# Mutating a minibinder against a Pelagibius polymer-forming cytoskeletal protein

The target is a polymer-forming cytoskeletal protein from Pelagibius.

Target sequence: MAKTFQPRRPVSAVDTALGVRPGAGVLGLAKSEPASQAAEARPEGTLIVGKGIFVKGEIESCLTLVVEGRVEASLAADDLKVRKDGVFGGNAVVETASIAGEFEGDLTVRGLLTIEAGGRVKGTIRYSEIVIQSGGQIRGDVGLIPALVADEDVA

Starting binder sequence: GLSPAIKALEVDPDERLLRIIFPDGSVIKVWPSPKTNLSLQARVGDLQATIRIRYKAEEGILEVEIKDGDDEKKPWEIFRFLVKKPQ

Folding the sequences together gives this model.
Amino acid sequence: MAKTFQPRRPVSAVDTALGVRPGAGVLGLAKSEPASQAAEARPEGTLIVGKGIFVKGEIESCLTLVVEGRVEASLAADDLKVRKDGVFGGNAVVETASIAGEFEGDLTVRGLLTIEAGGRVKGTIRYSEIVIQSGGQIRGDVGLIPALVADEDVA
Amino acid sequence: GLSPAIKALEVDPDERLLRIIFPDGSVIKVWPSPKTNLSLQARVGDLQATIRIRYKAEEGILEVEIKDGDDEKKPWEIFRFLVKKPQ
Repeated sequence: MAKTFQPRRPVSAVDTALGVRPGAGVLGLAKSEPASQAAEARPEGTLIVGKGIFVKGEIESCLTLVVEGRVEASLAADDLKVRKDGVFGGNAVVETASIAGEFEGDLTVRGLLTIEAGGRVKGTIRYSEIVIQSGGQIRGDVGLIPALVADEDVA
Repeated sequence: GLSPAIKALEVDPDERLLRIIFPDGSVIKVWPSPKTNLSLQARVGDLQATIRIRYKAEEGILEVEIKDGDDEKKPWEIFRFLVKKPQ
């Protein structure tokens, strides 16, 4: 009945913790939801830094980082999403990025960089593909990742 | 225990979701993967904690370590939660 509270500060516990749910079943939700094989966008490996929080550090073992607050970090991830009020500063190496808030620093996007409406990106920026929506801004030392330029120039 | 900067840790073992709840209601959400090994300094207002998150997928154990502030002299408190394994 009650995951009512962490009774105390356990020193080191494998005990059932606050927030444990009974749901022993698989929560793929595919059968209740339309697309079982398609599965939701990969929540696994996602870190969301909520509004009002300032996080510093190195984030190297993350699939998706979603920034709604403020992050100053060295980031290695598959995907970076900076939401409208979010701010990311530092260095990021990612496969994809979507910036609706602010990014400042070094950004390397091995695939698609999307700068959404209102997004502001500044610094040393490298990408394979870029989409800038109306009202998006990018400034600084901007260009393609160097390894991507060869094939189309072969005459 | 929990740092004064952290109001609660909530875990949904079926979703493999960790919520780190701060006193002002703000939240860090983590869906760990087998690769997850995070060390974060988180600050809300004047309160700060250092948080490490590791997921031992073969054991189905989500490990969260919390230290008050960033003072290296302060001890780490370690919390382990049983969660759904990958696949």

All structures here are computed rather than measured, as is every verdict on whether a mutation strengthens, weakens or preserves binding.

## K35N and Q41T

In the starting binder, which is the initial reference, loop residue Lys35 forms a backbone hydrogen bond to target Ser61. Gln41, on strand 4, pairs its backbone with target Lys56 and also rests against that residue.

Predicted affinity is lower for this mutant, so the reference stands. The binder shifts, Asn35 only grazes Ser61, and Thr41 keeps the backbone bond without the packing. Shortening either side chain could be responsible.

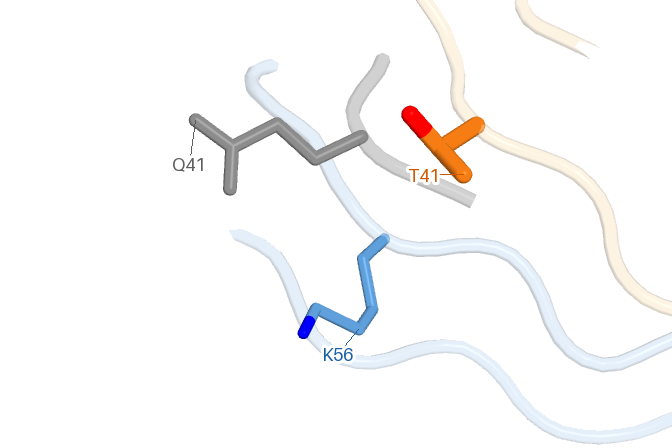
Q41T beside target Lys56, with the old side chain in gray, the new one in orange and target residues in blue. Only one of the repeated predictions is pictured each time, with dashes for its possible hydrogen bonds; the text follows the consensus of the predictions, so the two can differ.

## V30A and A42S

Binder Val30, on strand 3, lightly contacts target Thr46 and Leu47. Ala42, on strand 4, brushes target Ile53, Phe54 and Val55.

The pair is predicted to weaken binding greatly and is dropped. The binder moves, contacts stay faint, and Ser42 no longer reaches Ile53. Removing nonpolar bulk and adding a hydroxyl may both be poor matches for this greasy surface.

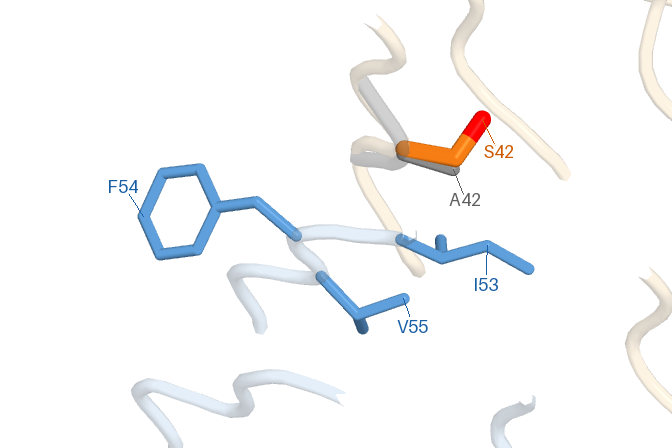
A42S near target Ile53, Phe54 and Val55, with the old binder superposed on the new pose.

## D12I and F22L

Binder Asp12, on strand 1, has no lasting target contact, while Phe22, on strand 2, lies against target Ile53.

Predicted affinity decreases sharply, and the reference is kept. The mutant cannot be placed reliably on the target. Leucine may cover Ile53 less well than the aromatic ring, though an effect of Ile12 is also possible.

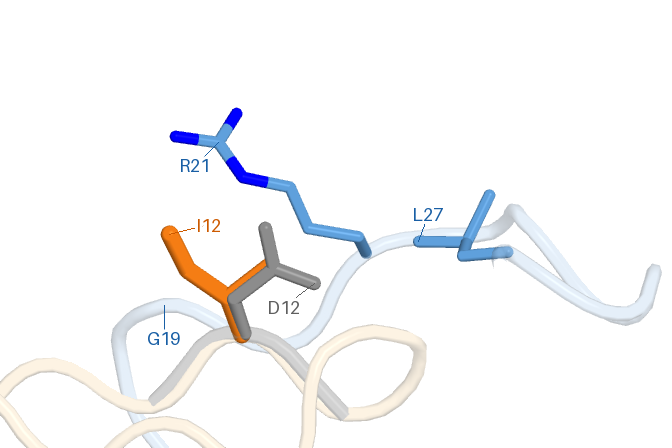
D12I near target Gly19, Arg21 and Leu27, with the mutant overlaid on the earlier pose.

## Q41E and L82K

Binder Gln41 meets target Lys56 through both backbone pairing and packing. Leu82, on strand 7, makes no persistent contact with the target.

This mutant is predicted to improve binding and becomes the reference. Its pose adjusts, but Glu41 retains both interactions and Lys82 stays off the interface. A negative charge near Lys56 could help, although no salt bridge appears and the gain cannot be assigned to either mutation.

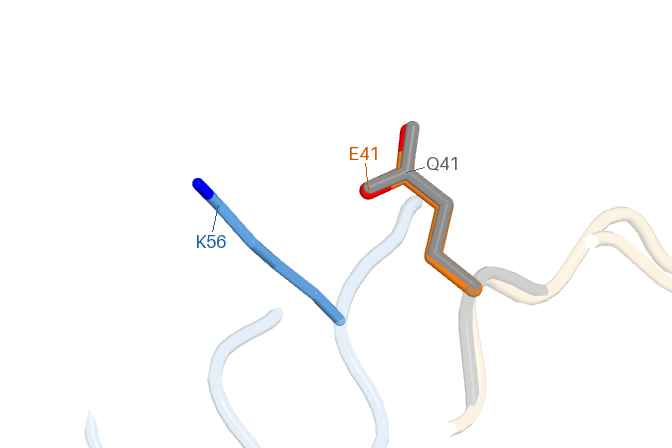
Q41E beside target Lys56, with the old binder superposed on the new pose.

## D12I and P32K

Binder Asp12 lacks a regular partner on the target. Pro32, in the loop after strand 3, just reaches target Glu44 and Gly45.

These mutations are predicted to be highly deleterious, and neither is kept. No dependable complex emerges, despite the prospect of a lysine near Glu44. Proline may be needed to shape the loop, but D12I, shared with an earlier poor mutant, is equally suspect.

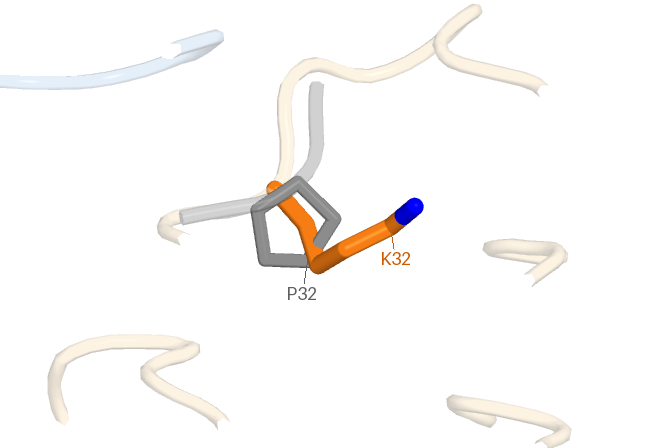
P32K, with the mutant overlaid on the earlier pose and no target residue near enough to draw.

## E10S and D12Q

Binder Glu10 and Asp12 are acidic residues of strand 1, and neither consistently touches the target.

Predicted affinity is much lower, leaving the reference in place. Ser10 and Gln12 form no lasting contacts either, so the contacts do not explain the result. One possibility is lost long-range attraction to the target's basic N-terminal region.

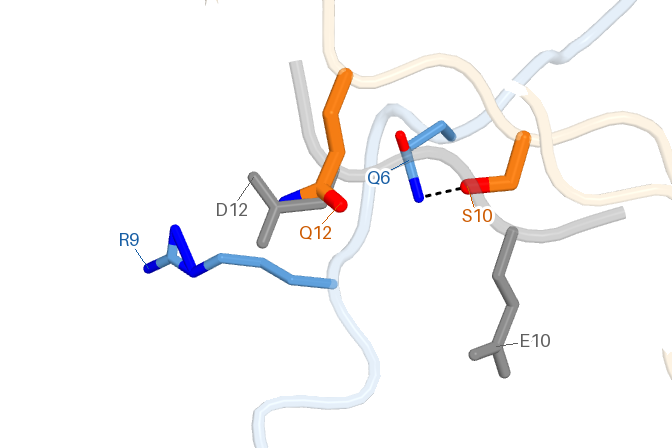
E10S and D12Q near target Gln6 and Arg9.

## K29R and E41P

Binder Lys29, on strand 3, pairs its backbone with target Ile48 and leans on it. Glu41 does the same with target Lys56.

The combination is predicted to impair binding severely and is set aside. Both positions keep their contacts, and Arg29 adds a salt bridge to target Glu68. As the binder repositions, its Val11 and Phe79 reach target Pro7 and Phe5, respectively, but its Leu40 loses target Ile59. Proline has no amide hydrogen and may distort strand 4, outweighing the added contacts.

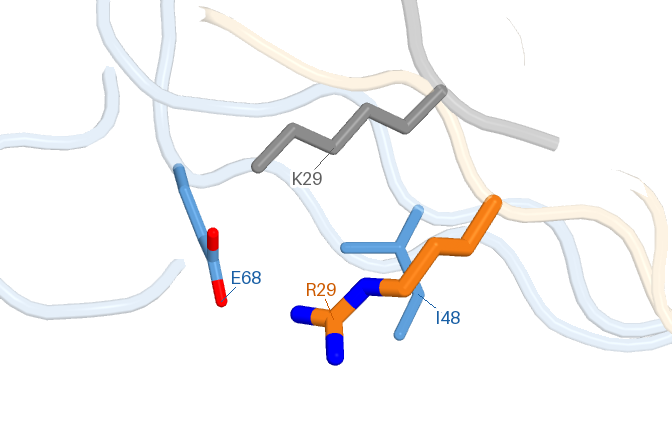
K29R with target Ile48 and Glu68.

## V27Y and E77D

Binder Val27, on strand 3, makes a backbone hydrogen bond with target Gly50. Glu77, on strand 7, has no stable target contact.

A large decrease in predicted affinity follows, and the reference stays. Tyr27 preserves the hydrogen bond, and Asp77 remains uninvolved. The altered pose might reflect crowding by tyrosine, but the contacts reveal no clear cause.

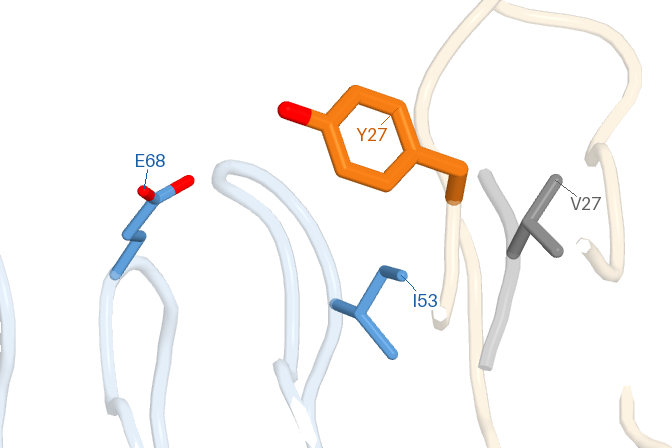
V27Y near target Ile53 and Glu68.

## S33G and E41Q

Binder loop residue Ser33 sits against target Glu44, while Glu41 pairs with and rests on target Lys56.

The mutant is predicted to weaken binding and is not adopted. Gln41 keeps both interactions. Gly33 only skims target Glu44 and Gly45, and binder Pro34 takes over the packing against Glu44 as the binder moves. A looser loop or the lost charge at position 41 could account for the decline.

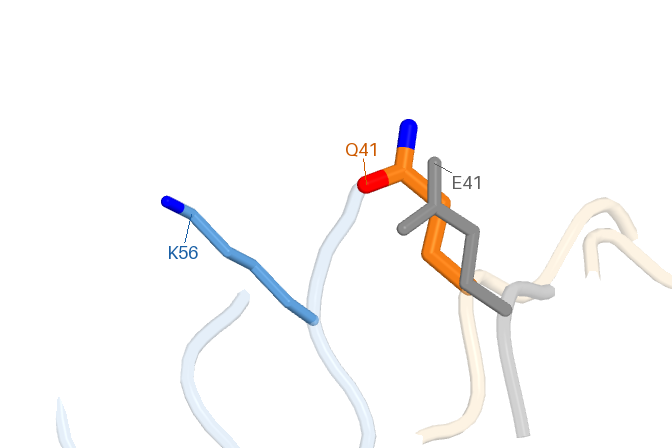
E41Q beside target Lys56.

## E10I and E77D

Neither binder Glu10 nor Glu77 engages the target steadily in the reference.

Predicted affinity decreases steeply, so both glutamates remain. The binder sits differently, yet Ile10 and Asp77 gain no contacts that would explain the loss. Both positions have now changed in two very poor mutants, never alone, so either might matter indirectly.

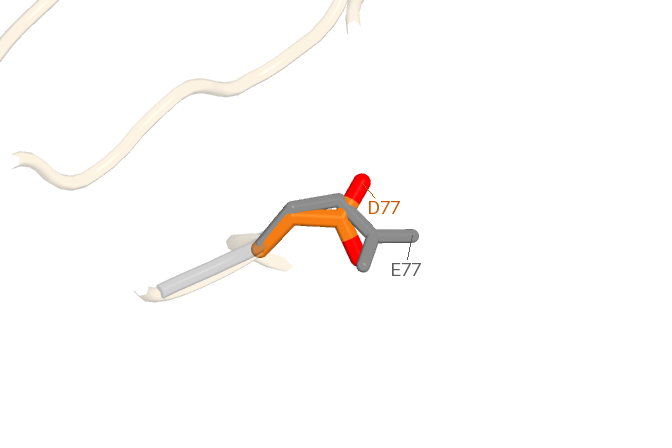
E77D, with the old binder superposed on the new pose and no target residue near enough to draw.

## L9F and I28V

Binder Leu9, on strand 1, makes no sustained target contact. Ile28, on strand 3, nestles against target Ile53.

Together the mutations are predicted to be strongly deleterious, and the reference is retained. The binding arrangement becomes uncertain. Valine, one carbon shorter, may leave a gap beside Ile53, or the bulkier Phe9 may disturb the binder's fold.

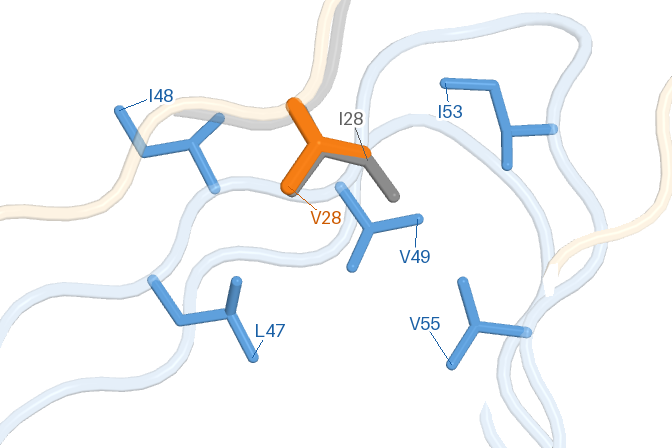
I28V near target Leu47, Ile48, Val49, Ile53 and Val55, with the mutant overlaid on the earlier pose.

## P32L and A42F

Binder Pro32 grazes target Glu44 and Gly45, and Ala42 lies in light contact with target Ile53, Phe54 and Val55.

Predicted affinity is far lower, and the mutant is discarded. It yields no trustworthy pose. There may be too little room for a ring at position 42, and replacing proline may again unsettle the loop.

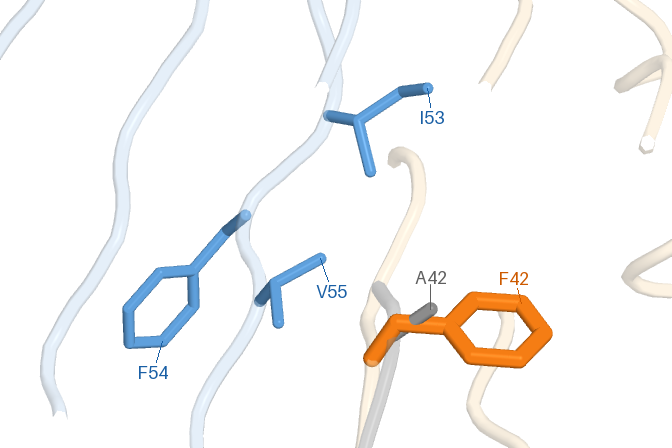
A42F near target Ile53, Phe54 and Val55, with the mutant overlaid on the earlier pose.

## W31Q and A42E

Binder Trp31, on strand 3, covers target Pro43, Thr46 and Ile48 and forms backbone hydrogen bonds with Gly45 and Thr46. Ala42 brushes the target's Ile53 to Val55 stretch.

The changes are predicted to impair binding heavily and are not carried forward. No convincing complex is obtained. Glutamine cannot supply the broad face of an indole, and Glu42 would bring charge to a nonpolar patch, so either could be costly.

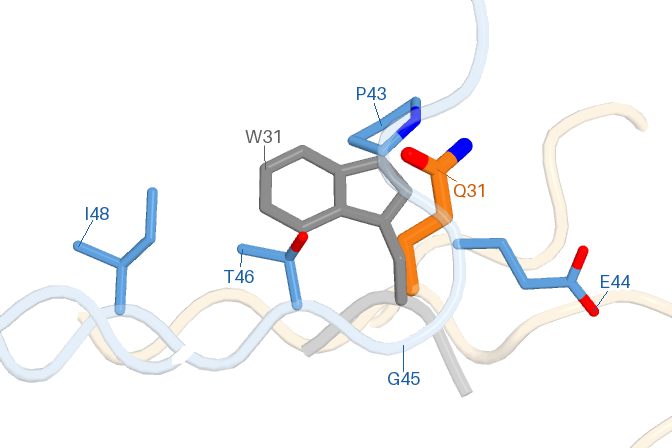
W31Q near target Pro43, Glu44, Gly45, Thr46 and Ile48, with the mutant overlaid on the earlier pose.

## N37G and F81T

Binder Asn37, on strand 4, has a backbone hydrogen bond to target Ser61. Phe81, on strand 7, lies against target Phe5.

Predicted affinity decreases greatly, and the reference holds. The mutant's position on the target is left unresolved. Glycine may loosen the strand, while threonine gives up an aromatic contact.

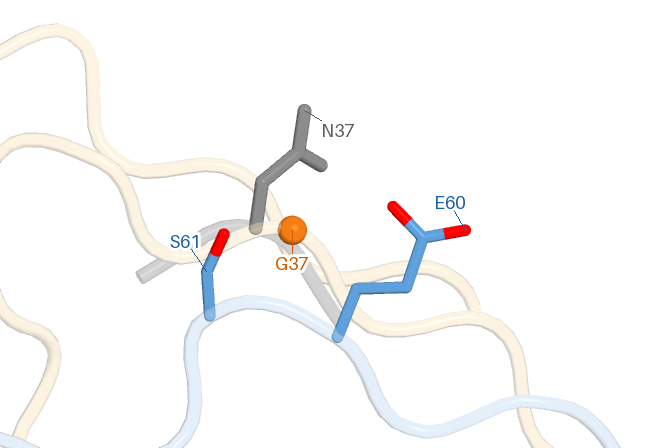
N37G near target Glu60 and Ser61.

## V30F and K56D

Binder Val30 makes only glancing contact with target Thr46 and Leu47. The binder's own Lys56, on strand 5, has no steady partner on the target.

Predicted affinity is higher, and this mutant becomes the reference. Phe30 now packs against Thr46 and Leu47, while Asp56 stays clear of the target and binder Glu41 loses its packing with target Lys56. The ring probably fills space that valine and alanine leave open, although the charge reversal may also contribute.

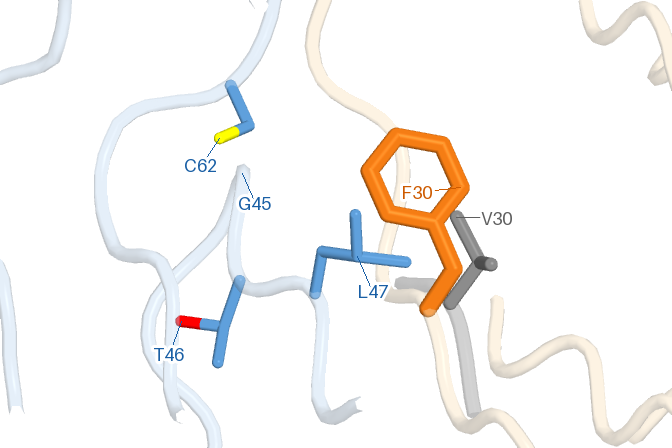
V30F with target Gly45, Thr46, Leu47 and Cys62.

## E41Q and V44A

Binder Glu41 now holds target Lys56 through backbone pairing alone. Val44, in the loop after strand 4, presses against target Ile53.

The pair is predicted to be beneficial and gives the new reference. Gln41 keeps the backbone bond, while Ala44 lightly contacts target Gly52 and Ile53 in an adjusted pose. The smaller residue may let the binder settle better. Since E41Q occurs in both a weakened and an improved mutant, the charge at position 41 does not appear decisive.

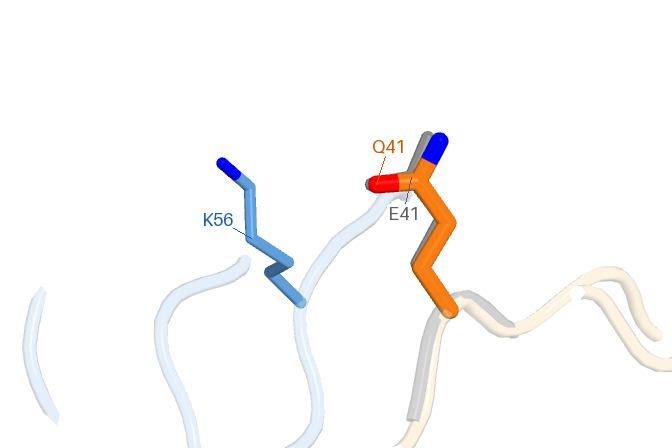
E41Q beside target Lys56, with the old binder superposed on the new pose.

## The resulting design

The best design overall carries V30F, V44A, K56D and L82K, with position 41 back at glutamine. Its predicted affinity is much higher than that of the starting binder, and its interface is modelled with confidence.

Final binder sequence: GLSPAIKALEVDPDERLLRIIFPDGSVIKFWPSPKTNLSLQARAGDLQATIRIRYDAEEGILEVEIKDGDDEKKPWEIFRFKVKKPQ

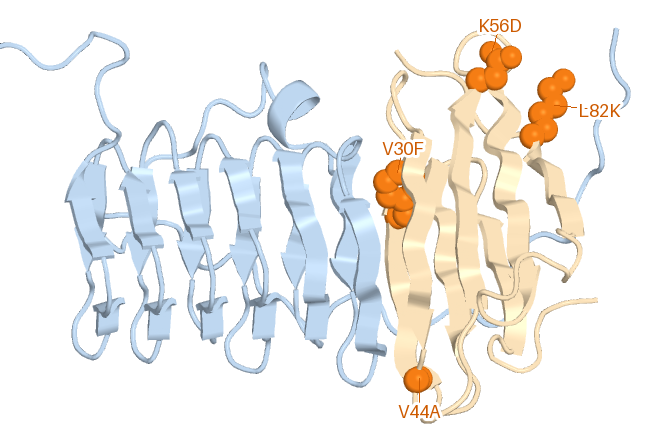
The whole final complex, with the target in pale blue, the binder in pale orange and side chains that differ from the start as orange spheres.

## What the predictions favor

The predictions favor a binder that pairs backbones with two target segments. Binder Val27, Lys29 and Trp31 bond to target Gly50, Ile48 and Gly45/Thr46, respectively, while binder Gln41 and Arg43 bond to target Lys56 and Phe54. Position 41 accepts glutamine or glutamate, and binder Asn37 adds a hydrogen bond to target Ser61.

Hydrophobic side chains complete the fit. Aromatic binder residues Phe30 and Trp31 cover the target around Thr46, Leu47 and Ile48. Binder Phe22 and Ile28 meet target Ile53, and binder Leu40 meets target Leu47, Val55 and Ile59. Small alanines are favored at binder positions 42 and 44.

Because all mutations came in pairs, the warnings are tentative. The predictions discourage shrinking binder Phe22, Ile28, Trp31 or Phe81, placing polar or bulky residues at 42, introducing proline at 41 or glycine at 33 or 37, and replacing Pro32. They also argue for keeping binder Glu10, Asp12 and Glu77, where changes accompany large predicted losses even though the reference of the time shows no steady target contact there.